# Side-chain substitutions in a minibinder against methionine synthase

The target is methionine synthase, the enzyme that converts homocysteine to methionine, and the sequence used may represent a single domain. The site is a largely helical surface with both nonpolar and charged side chains. A 63-residue minibinder lies against it using two helices and their adjoining loops.

Target sequence: MVYGYFPCVSKGDDLILLHDDGSERTRFTFPRQRRGRRLCLADFFRPQESGETDVVGLQVVTVGSRIGEATAELFASDSYRDYLELHGLSVQLAEALAEYWHARVRAELGYAGEDPTAMSDMFALKYRGARFSLGYGACPDLEDRAKIADLLEPERIGVKLSEEFQLHPEQSTDAIVLHHPEAKYFNTGGGRT

Starting binder: GREEAEALLAYLGSILAAYKKRISSRVTREAYESVLDLAKEIFADYLSDEEIDRIIEEAYRNA

A model of the two together, with the target as the first chain:
């Protein structure tokens, strides 16, 4: 796993990541819900006008190249059922690893004391903060993976970004990590009904 | 810590077990060996290779 913490501020729908001198390093622009509470991921961070900086986490996790090679072999040999089942298995493994490493992030940022004691509650996400995977409703723009790759250099763990902004091996996941207590209640940025 | 590592290993073993009836035995073996390799890289400071093998195997058989 590779991960990092970055000083940041929000402005409207933007999350602005900062260099140590306070200048803009990069920014993420997130969709806003069209109905209801009209939430945006940027809302979970301190606004620029507050005069205070906030922190955001970024992470990339992989199950490794061995499973990736096995899935590619199954696809190339038209073993479609085994391919789909191995892919489903690898997604569950990647999510379990991502949750384990997220617990380390909460400890390092200082709010792991709010974690539940039972591991079943931990895997049910009953802790403060949240991971938001890229490509899903709150952060759907896969092009943002290029910014994460520049910041974290995931090739150090054998994870590459394709021209279509896909992670390779496919058994990899990336996330924006929020510490805000309300972040776990924010699940959608799309207009589906 | 060591307790969190043991809990994750047991969970990984149970995930593998959930798929053993759904995929071929060859593919199951590849996934199992890949999880062992990864766990031994991640948890080398907390657990021996033999402890990792045992924890995953127990969870895999008992799930």
């Amino acid at each position: 796993m590779v991960y990092g913490y970055f000083p940041c501020v929000s402005k409207g729908d933007d999350l602005i990541l900062l260099h140590d001198d306070g200048s803009e390093r990069t920014r993420f622009t997130f969709p806003r819900q069209r109905r209801g509470r009209r939430l945006c991921l940027a809302d979970f961070f301190r606004p620029q006008e507050s005069g205070e900086t906030d922190v955001v986490g970024l992470q990339v996790v992989t199950v490794g190249s061995r499973i990736g090679e096995a899935t590619a072999e199954l696809f190339a040999s038209d073993s479609y059922r085994d391919y789909l089942e191995l892919h489903g298995l690898s997604v569950q493994l990647a999510e379990a690893l991502a949750e384990y490493w997220h617990a380390r992030v909460r400890a390092e940022l200082g709010y792991a004391g709010e974690d539940p004691t039972a591991m079943s509650d931990m895997f049910a996400l009953k802790y403060r903060g949240a991971r938001f995977s890229l490509g899903y409703g709150a952060c759907p723009d896969l092009e943002d993976r290029a910014k994460i790759a520049d910041l974290l250099e995931p090739e150090r763990i054998g994870v590459k970004l394709s021209e279509e902004f896909q992670l390779h091996p496919e058994q990899s996941t990336d996330a924006i990590v929020l510490h805000h207590p309300e972040a776990k209640y924010f699940n959608t940025g799309g207009g589906r009904t | 810590g060591r307790e969190e590592a043991e809990a994750l290993l047991a969970y990984l073993g149970s995930i593998l077990a959930a798929y053993k009836k759904r995929i071929s035995s060859r593919v199951t073996r590849e996934a199992y060996e890949s999880v062992l390799d990864l766990a031994k890289e991640i948890f080398a400071d907390y657990l021996s290779d033999e402890e990792i093998d045992r924890i995953i195997e127990e969870a895999y058989r008992n799930a």

All structures and binding effects described here come from computation, not measurement. Each mutant is built from and compared with the working design, the best so far, and its substitutions are kept only if it replaces that design. Substituted positions always belong to the binder.

## Ile15→Val/Tyr19→Asn/Arg22→Leu

These positions lie on the first helix. Ile15 packs against target Gln92 and Leu93, and Arg22 forms a salt bridge with target Glu85. Tyr19 rests on target Glu85, Gly88, Leu89 and Gln92, hydrogen bonding to Gln92 and the Gly88 backbone.

The predicted effect on target engagement is a large reduction. The mutant cannot be placed reliably on the target. Shortening neighboring side chains while removing a charge plausibly dismantles this patch, but the individual effects cannot be separated.

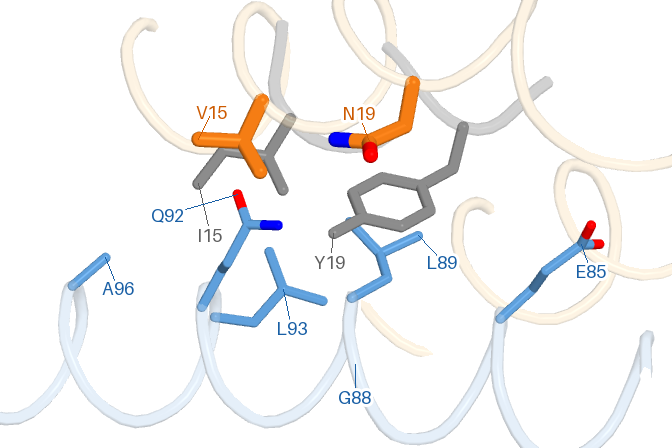
Tyr19→Asn and Ile15→Val near target Glu85, Gly88, Leu89, Gln92 and Leu93, with old side chains in gray, new ones in orange and target residues in blue. Throughout, dashed lines are the polar contacts of just the one model drawn; the text counts only contacts that most of the models share.

## Ile23→Leu

Ile23, in the loop between the helices, packs against target Glu85. The Leu23 variant is predicted to be a stronger binder and becomes the working design. Leucine keeps that contact and reaches target Leu86, while binder Glu33 gains a salt bridge to target Arg66. Branching farther from the backbone may fit this nonpolar spot better.

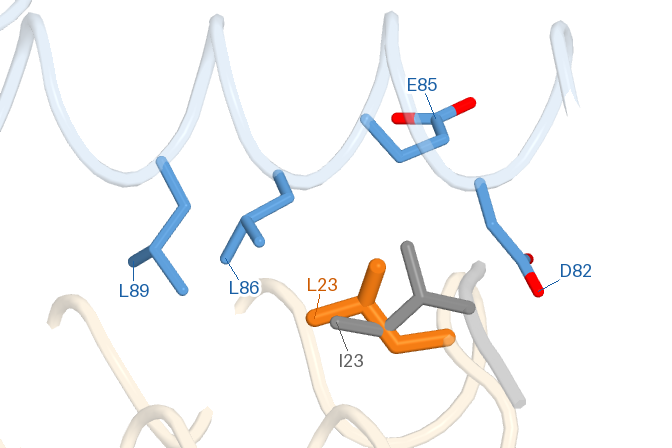
Ile23→Leu beside target Asp82, Glu85, Leu86 and Leu89.

## Phe43→Val

Phe43, in the loop after the second helix, lies against target Tyr100. When it becomes valine, computed binding stays about level, and phenylalanine is retained. Val43 only grazes Tyr100, but binder Ile42 now packs against target Leu97 and Tyr100, which may compensate for the missing ring.

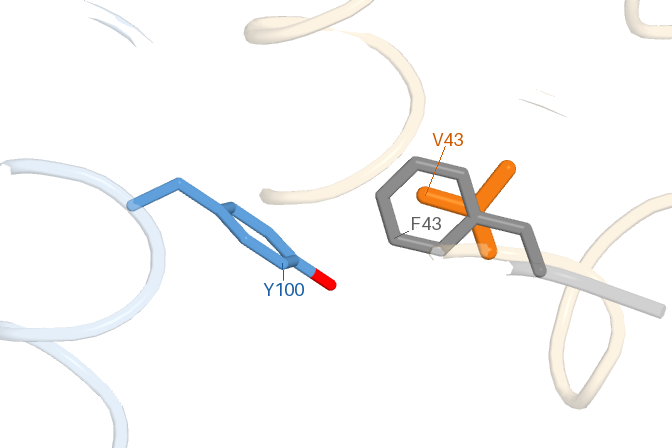
Phe43→Val beside target Tyr100.

## Tyr11→Met

Tyr11, on the first helix, contacts target Ala96 and Phe123. With methionine in place, the binder is predicted to match the working design, which is unchanged. Met11 reaches the same residues, suggesting that a flexible nonpolar chain can cover them as well as a ring does.

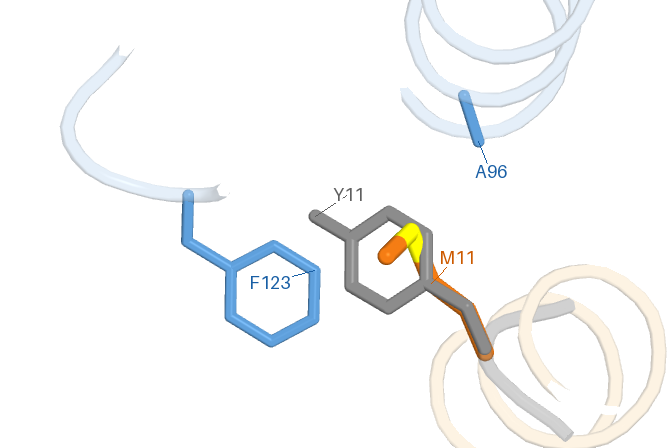
Tyr11→Met beside target Ala96 and Phe123.

## Tyr11→Arg/Glu41→Arg/Ile42→Glu

Tyr11 covers target Ala96 and Phe123. On the second helix, Glu41 has no persistent target contact, and Ile42 packs against target Trp101.

Together the substitutions produce tighter predicted binding, and all are carried forward. Glu42 meets target Met1 and hydrogen bonds to its backbone, whereas Arg11 merely brushes Ala96 and Arg41 has no stable partner. Binder Leu38 shifts from target Val63 to Leu97. The new hydrogen bond may contribute, but no substitution is isolated.

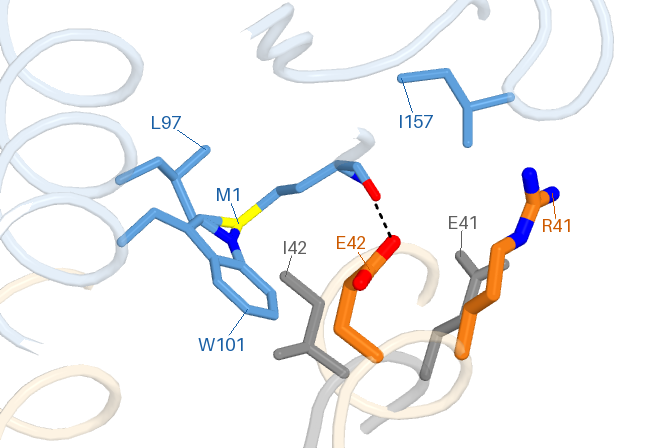
Ile42→Glu and Glu41→Arg near target Met1, Leu97, Trp101 and Ile157.

## Tyr19→Phe/Val27→Asn/Glu30→Phe

Tyr19 hydrogen bonds to target Gly88 and Gln92. On the second helix, Val27 packs against target Leu74 and Leu86, while Glu30 pairs with target Arg66 and touches Ala70.

The modelled effect is reduced engagement, and the mutant is set aside. Phe19 preserves the packing but lacks the hydrogen-bonding hydroxyl. Polar Asn27 makes little contact, and Phe30 trades the salt bridge for packing on target Arg66, Ile67 and Ala70. Any of these losses could be responsible.

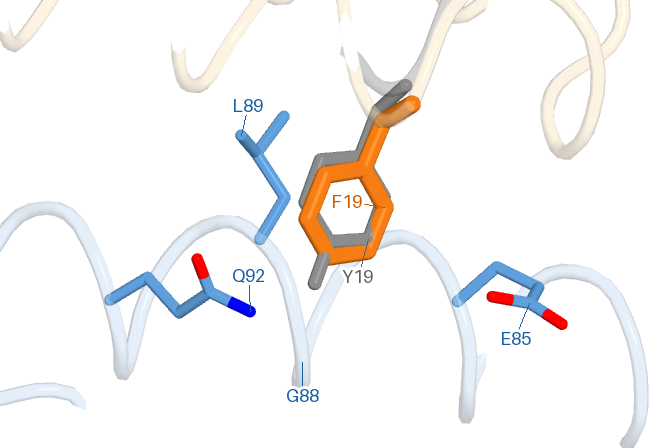
Tyr19→Phe beside target Glu85, Gly88, Leu89 and Gln92.

## Leu38→Met

Leu38, on the second helix, contacts target Leu97. The Met38 variant is predicted to be an equivalent binder and is not adopted. Methionine holds the same contact, and binder Ser34 gains a hydrogen bond to the target Ile67 backbone. Either nonpolar chain apparently suits this spot.

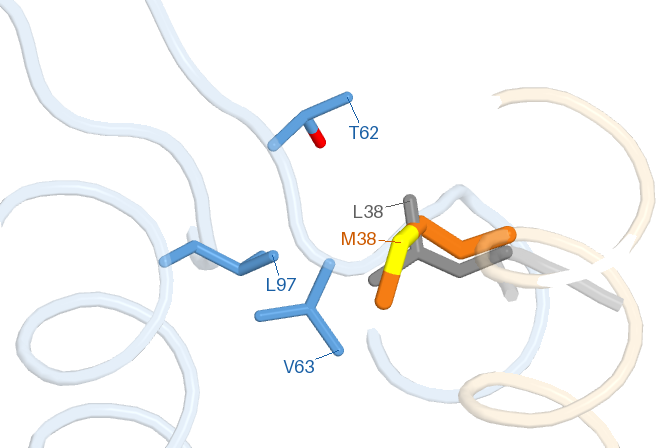
Leu38→Met near target Thr62, Val63 and Leu97.

## Asp37→Glu

Asp37, on the second helix, forms a salt bridge with target Arg66. If it is lengthened to glutamate, expected binding hardly moves, so aspartate stays. Glu37 scarcely meets Arg66, which suggests that this particular bridge contributes little.

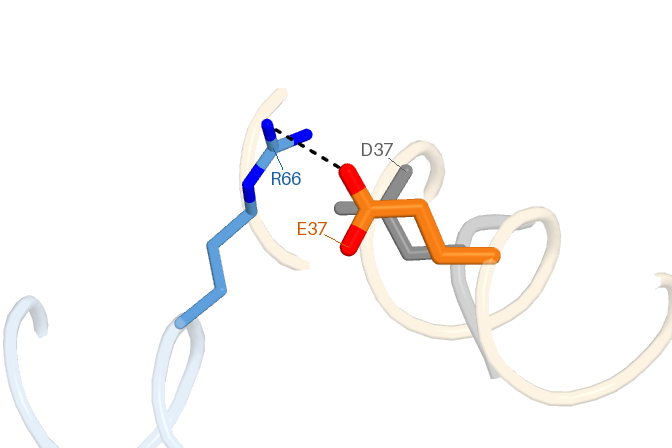
Asp37→Glu beside target Arg66.

## Leu16→Trp

Leu16, on the first helix, packs against target Leu89. With tryptophan in place, the binder is predicted to fall far short of the working design, and leucine is kept. Trp16 makes only marginal contact with Leu89, although some contacts form elsewhere. The bulky ring may disturb how the binder's helices sit, but the contacts alone do not explain so large a loss.

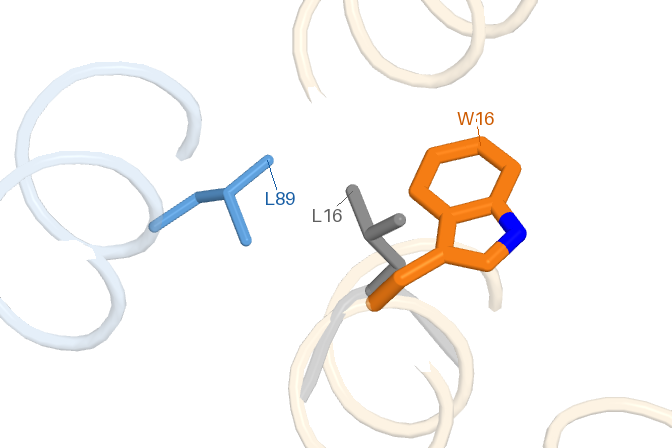
Leu16→Trp beside target Leu89.

## Leu8→Val/Arg11→Met/Asp37→Ala

Leu8, on the first helix, packs against target Ala96 and Tyr100. Arg11 brushes Ala96, and Asp37 pairs with target Arg66.

The combination produces much looser computed binding and is dropped. Val8 touches only Tyr100, Met11 packs against target Ala96 and Phe123, and Ala37 loses contact. Since Met11 and loss of the Asp37 bridge were each tolerated earlier, the shorter side chain at position 8 is a likely but unproven cause.

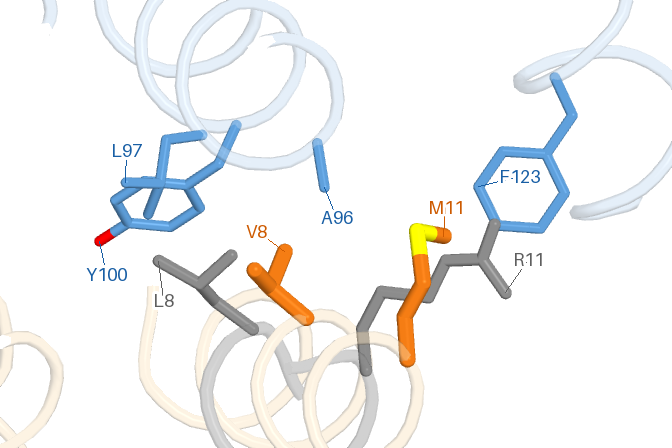
Leu8→Val and Arg11→Met near target Ala96, Leu97, Tyr100 and Phe123.

## Leu8→Phe/Arg11→Trp/Phe43→Val

Leu8 contacts target Ala96 and Tyr100, Arg11 lies lightly against Ala96, and Phe43 also meets Tyr100.

The predicted effect is improved engagement, and this mutant becomes the working design. Phe8 adds target Leu97 to its contacts, Trp11 spreads over target Ala96, Glu99 and Phe123, and Val43 still packs against Tyr100. Binder Arg41 now hydrogen bonds to the target backbone at Thr62 and Val63, while binder Leu16 draws away from target Leu89. The larger rings probably cover the nonpolar surface more fully, though the gain belongs to the set.

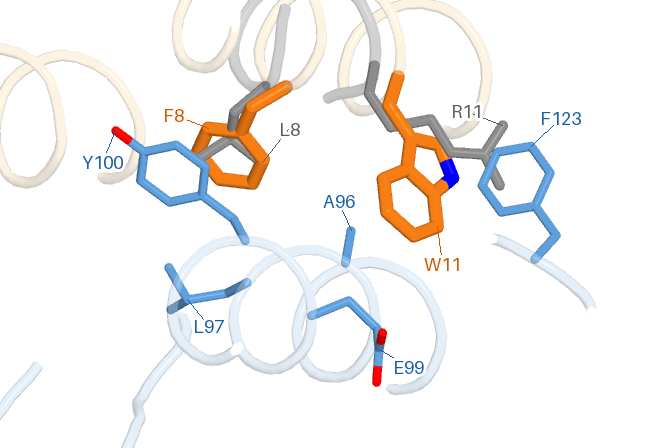
Leu8→Phe and Arg11→Trp near target Ala96, Leu97, Glu99, Tyr100 and Phe123.

## Trp11→Arg/Asp37→Glu/Leu38→Met

Trp11 covers target Ala96, Glu99 and Phe123, Asp37 pairs with target Arg66, and Leu38 contacts target Val63 and Leu97.

This variant is modelled as an equivalent binder and is not kept. Arg11 retains only Ala96, Glu37 maintains the salt bridge, and Met38 preserves the packing. Tryptophan thus seems dispensable, which hints that Phe8 matters more in the preceding gain.

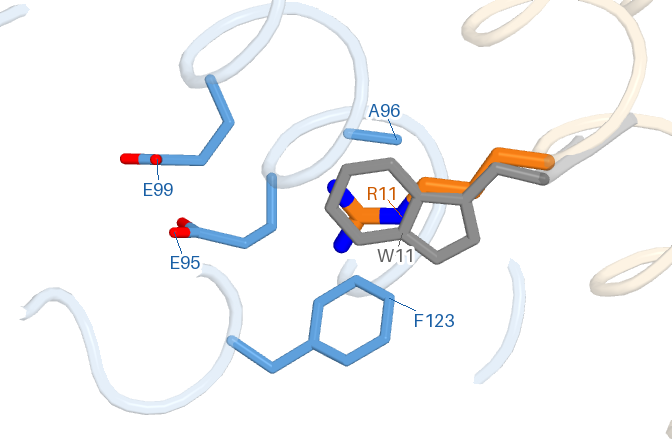
Trp11→Arg near target Glu95, Ala96, Glu99 and Phe123.

## Trp11→Arg/Ser14→Leu/Leu38→Met

Trp11 and Leu38 start with the contacts just described, and Ser14, on the first helix, has no lasting target contact.

When all are replaced, predicted binding stays about the same, and the working design stands. Arg11 packs against target Ala96 and Phe123, and Met38 against target Val63 and Leu97. Leu14 does not engage the target, so its extra nonpolar surface presumably goes unused.

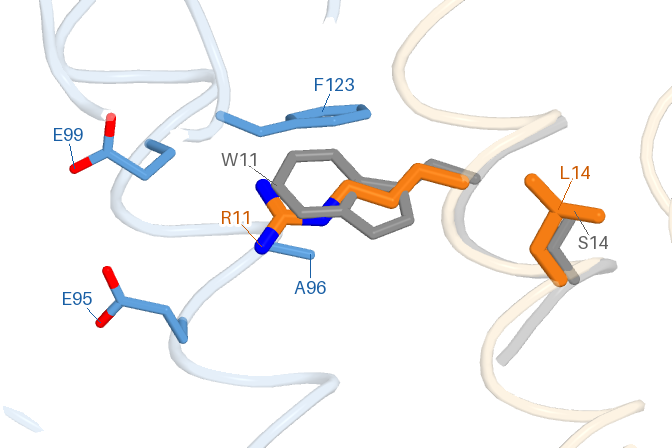
Trp11→Arg and Ser14→Leu, drawn with target Glu95, Ala96, Glu99 and Phe123.

## Tyr19→Met

Tyr19 now packs against target Glu85, Gly88 and Leu89, hydrogen bonding to Gln92 and to the backbone of Gly88 and Leu89.

With methionine in place, the binder is expected to underperform the working design by a wide margin, and tyrosine is retained. Met19 touches Glu85 and Leu89 but loses Gly88 and the hydrogen bonds. Glycine's lack of a side chain probably lets the tyrosine ring lie close, with its hydroxyl reaching the backbone. Methionine offers neither ring nor hydroxyl.

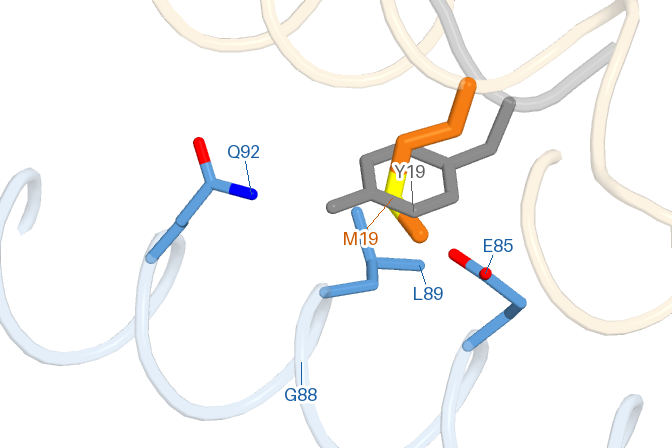
Tyr19→Met beside target Glu85, Gly88, Leu89 and Gln92.

## Phe8→Val/Leu16→Phe/Tyr19→Leu

Phe8 packs against target Ala96, Leu97 and Tyr100, Leu16 grazes target Leu89, and Tyr19 is hydrogen bonded around target Gly88.

These substitutions produce far looser predicted binding and are discarded. No dependable binding geometry emerges. Each resembles a change in an earlier weakened mutant, so all may contribute.

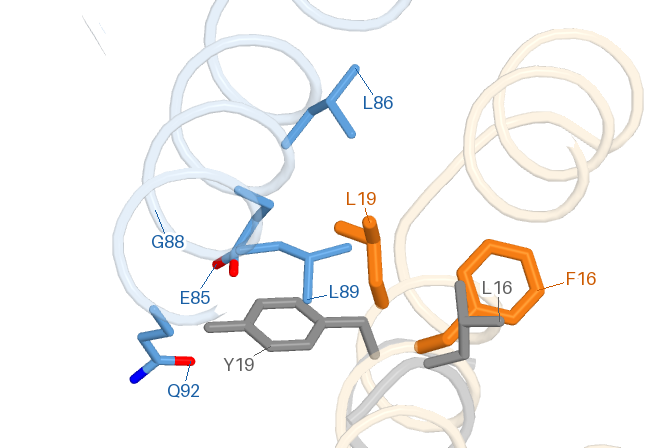
Tyr19→Leu and Leu16→Phe near target Glu85, Leu86, Gly88, Leu89 and Gln92.

## Final design

The best design carries Leu8→Phe/Tyr11→Trp/Ile23→Leu/Glu41→Arg/Ile42→Glu/Phe43→Val. It is predicted to bind far better than the starting binder, with a confidently modelled interface.

Final binder: GREEAEAFLAWLGSILAAYKKRLSSRVTREAYESVLDLAKREVADYLSDEEIDRIIEEAYRNA

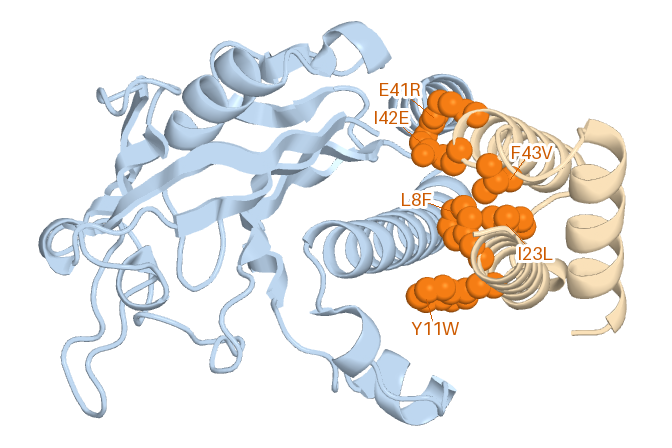
The final complex, with the target in pale blue, the binder in pale orange and side chains that differ from the start as orange spheres.

## What the target wants from a binder

The predictions most clearly favor tyrosine at binder position 19, packed and hydrogen bonded around target Gly88, Leu89 and Gln92. They also favor leucine at 23 beside target Glu85 and, on evidence from combined substitutions, a large nonpolar residue at 8 against target Ala96, Leu97 and Tyr100.

Binder Ile15, Val27, Val35 and Leu38 continue the nonpolar face over the target's leucines. At the edges, binder Arg41 and Glu42 hydrogen bond to target backbone, and Asp37 pairs with target Arg66. Positions 11, 37, 38 and 43 each accept an alternative with little computed change.

The changes to avoid are replacing Tyr19, placing a bulky aromatic at 16 and, less certainly, shrinking position 8 to valine.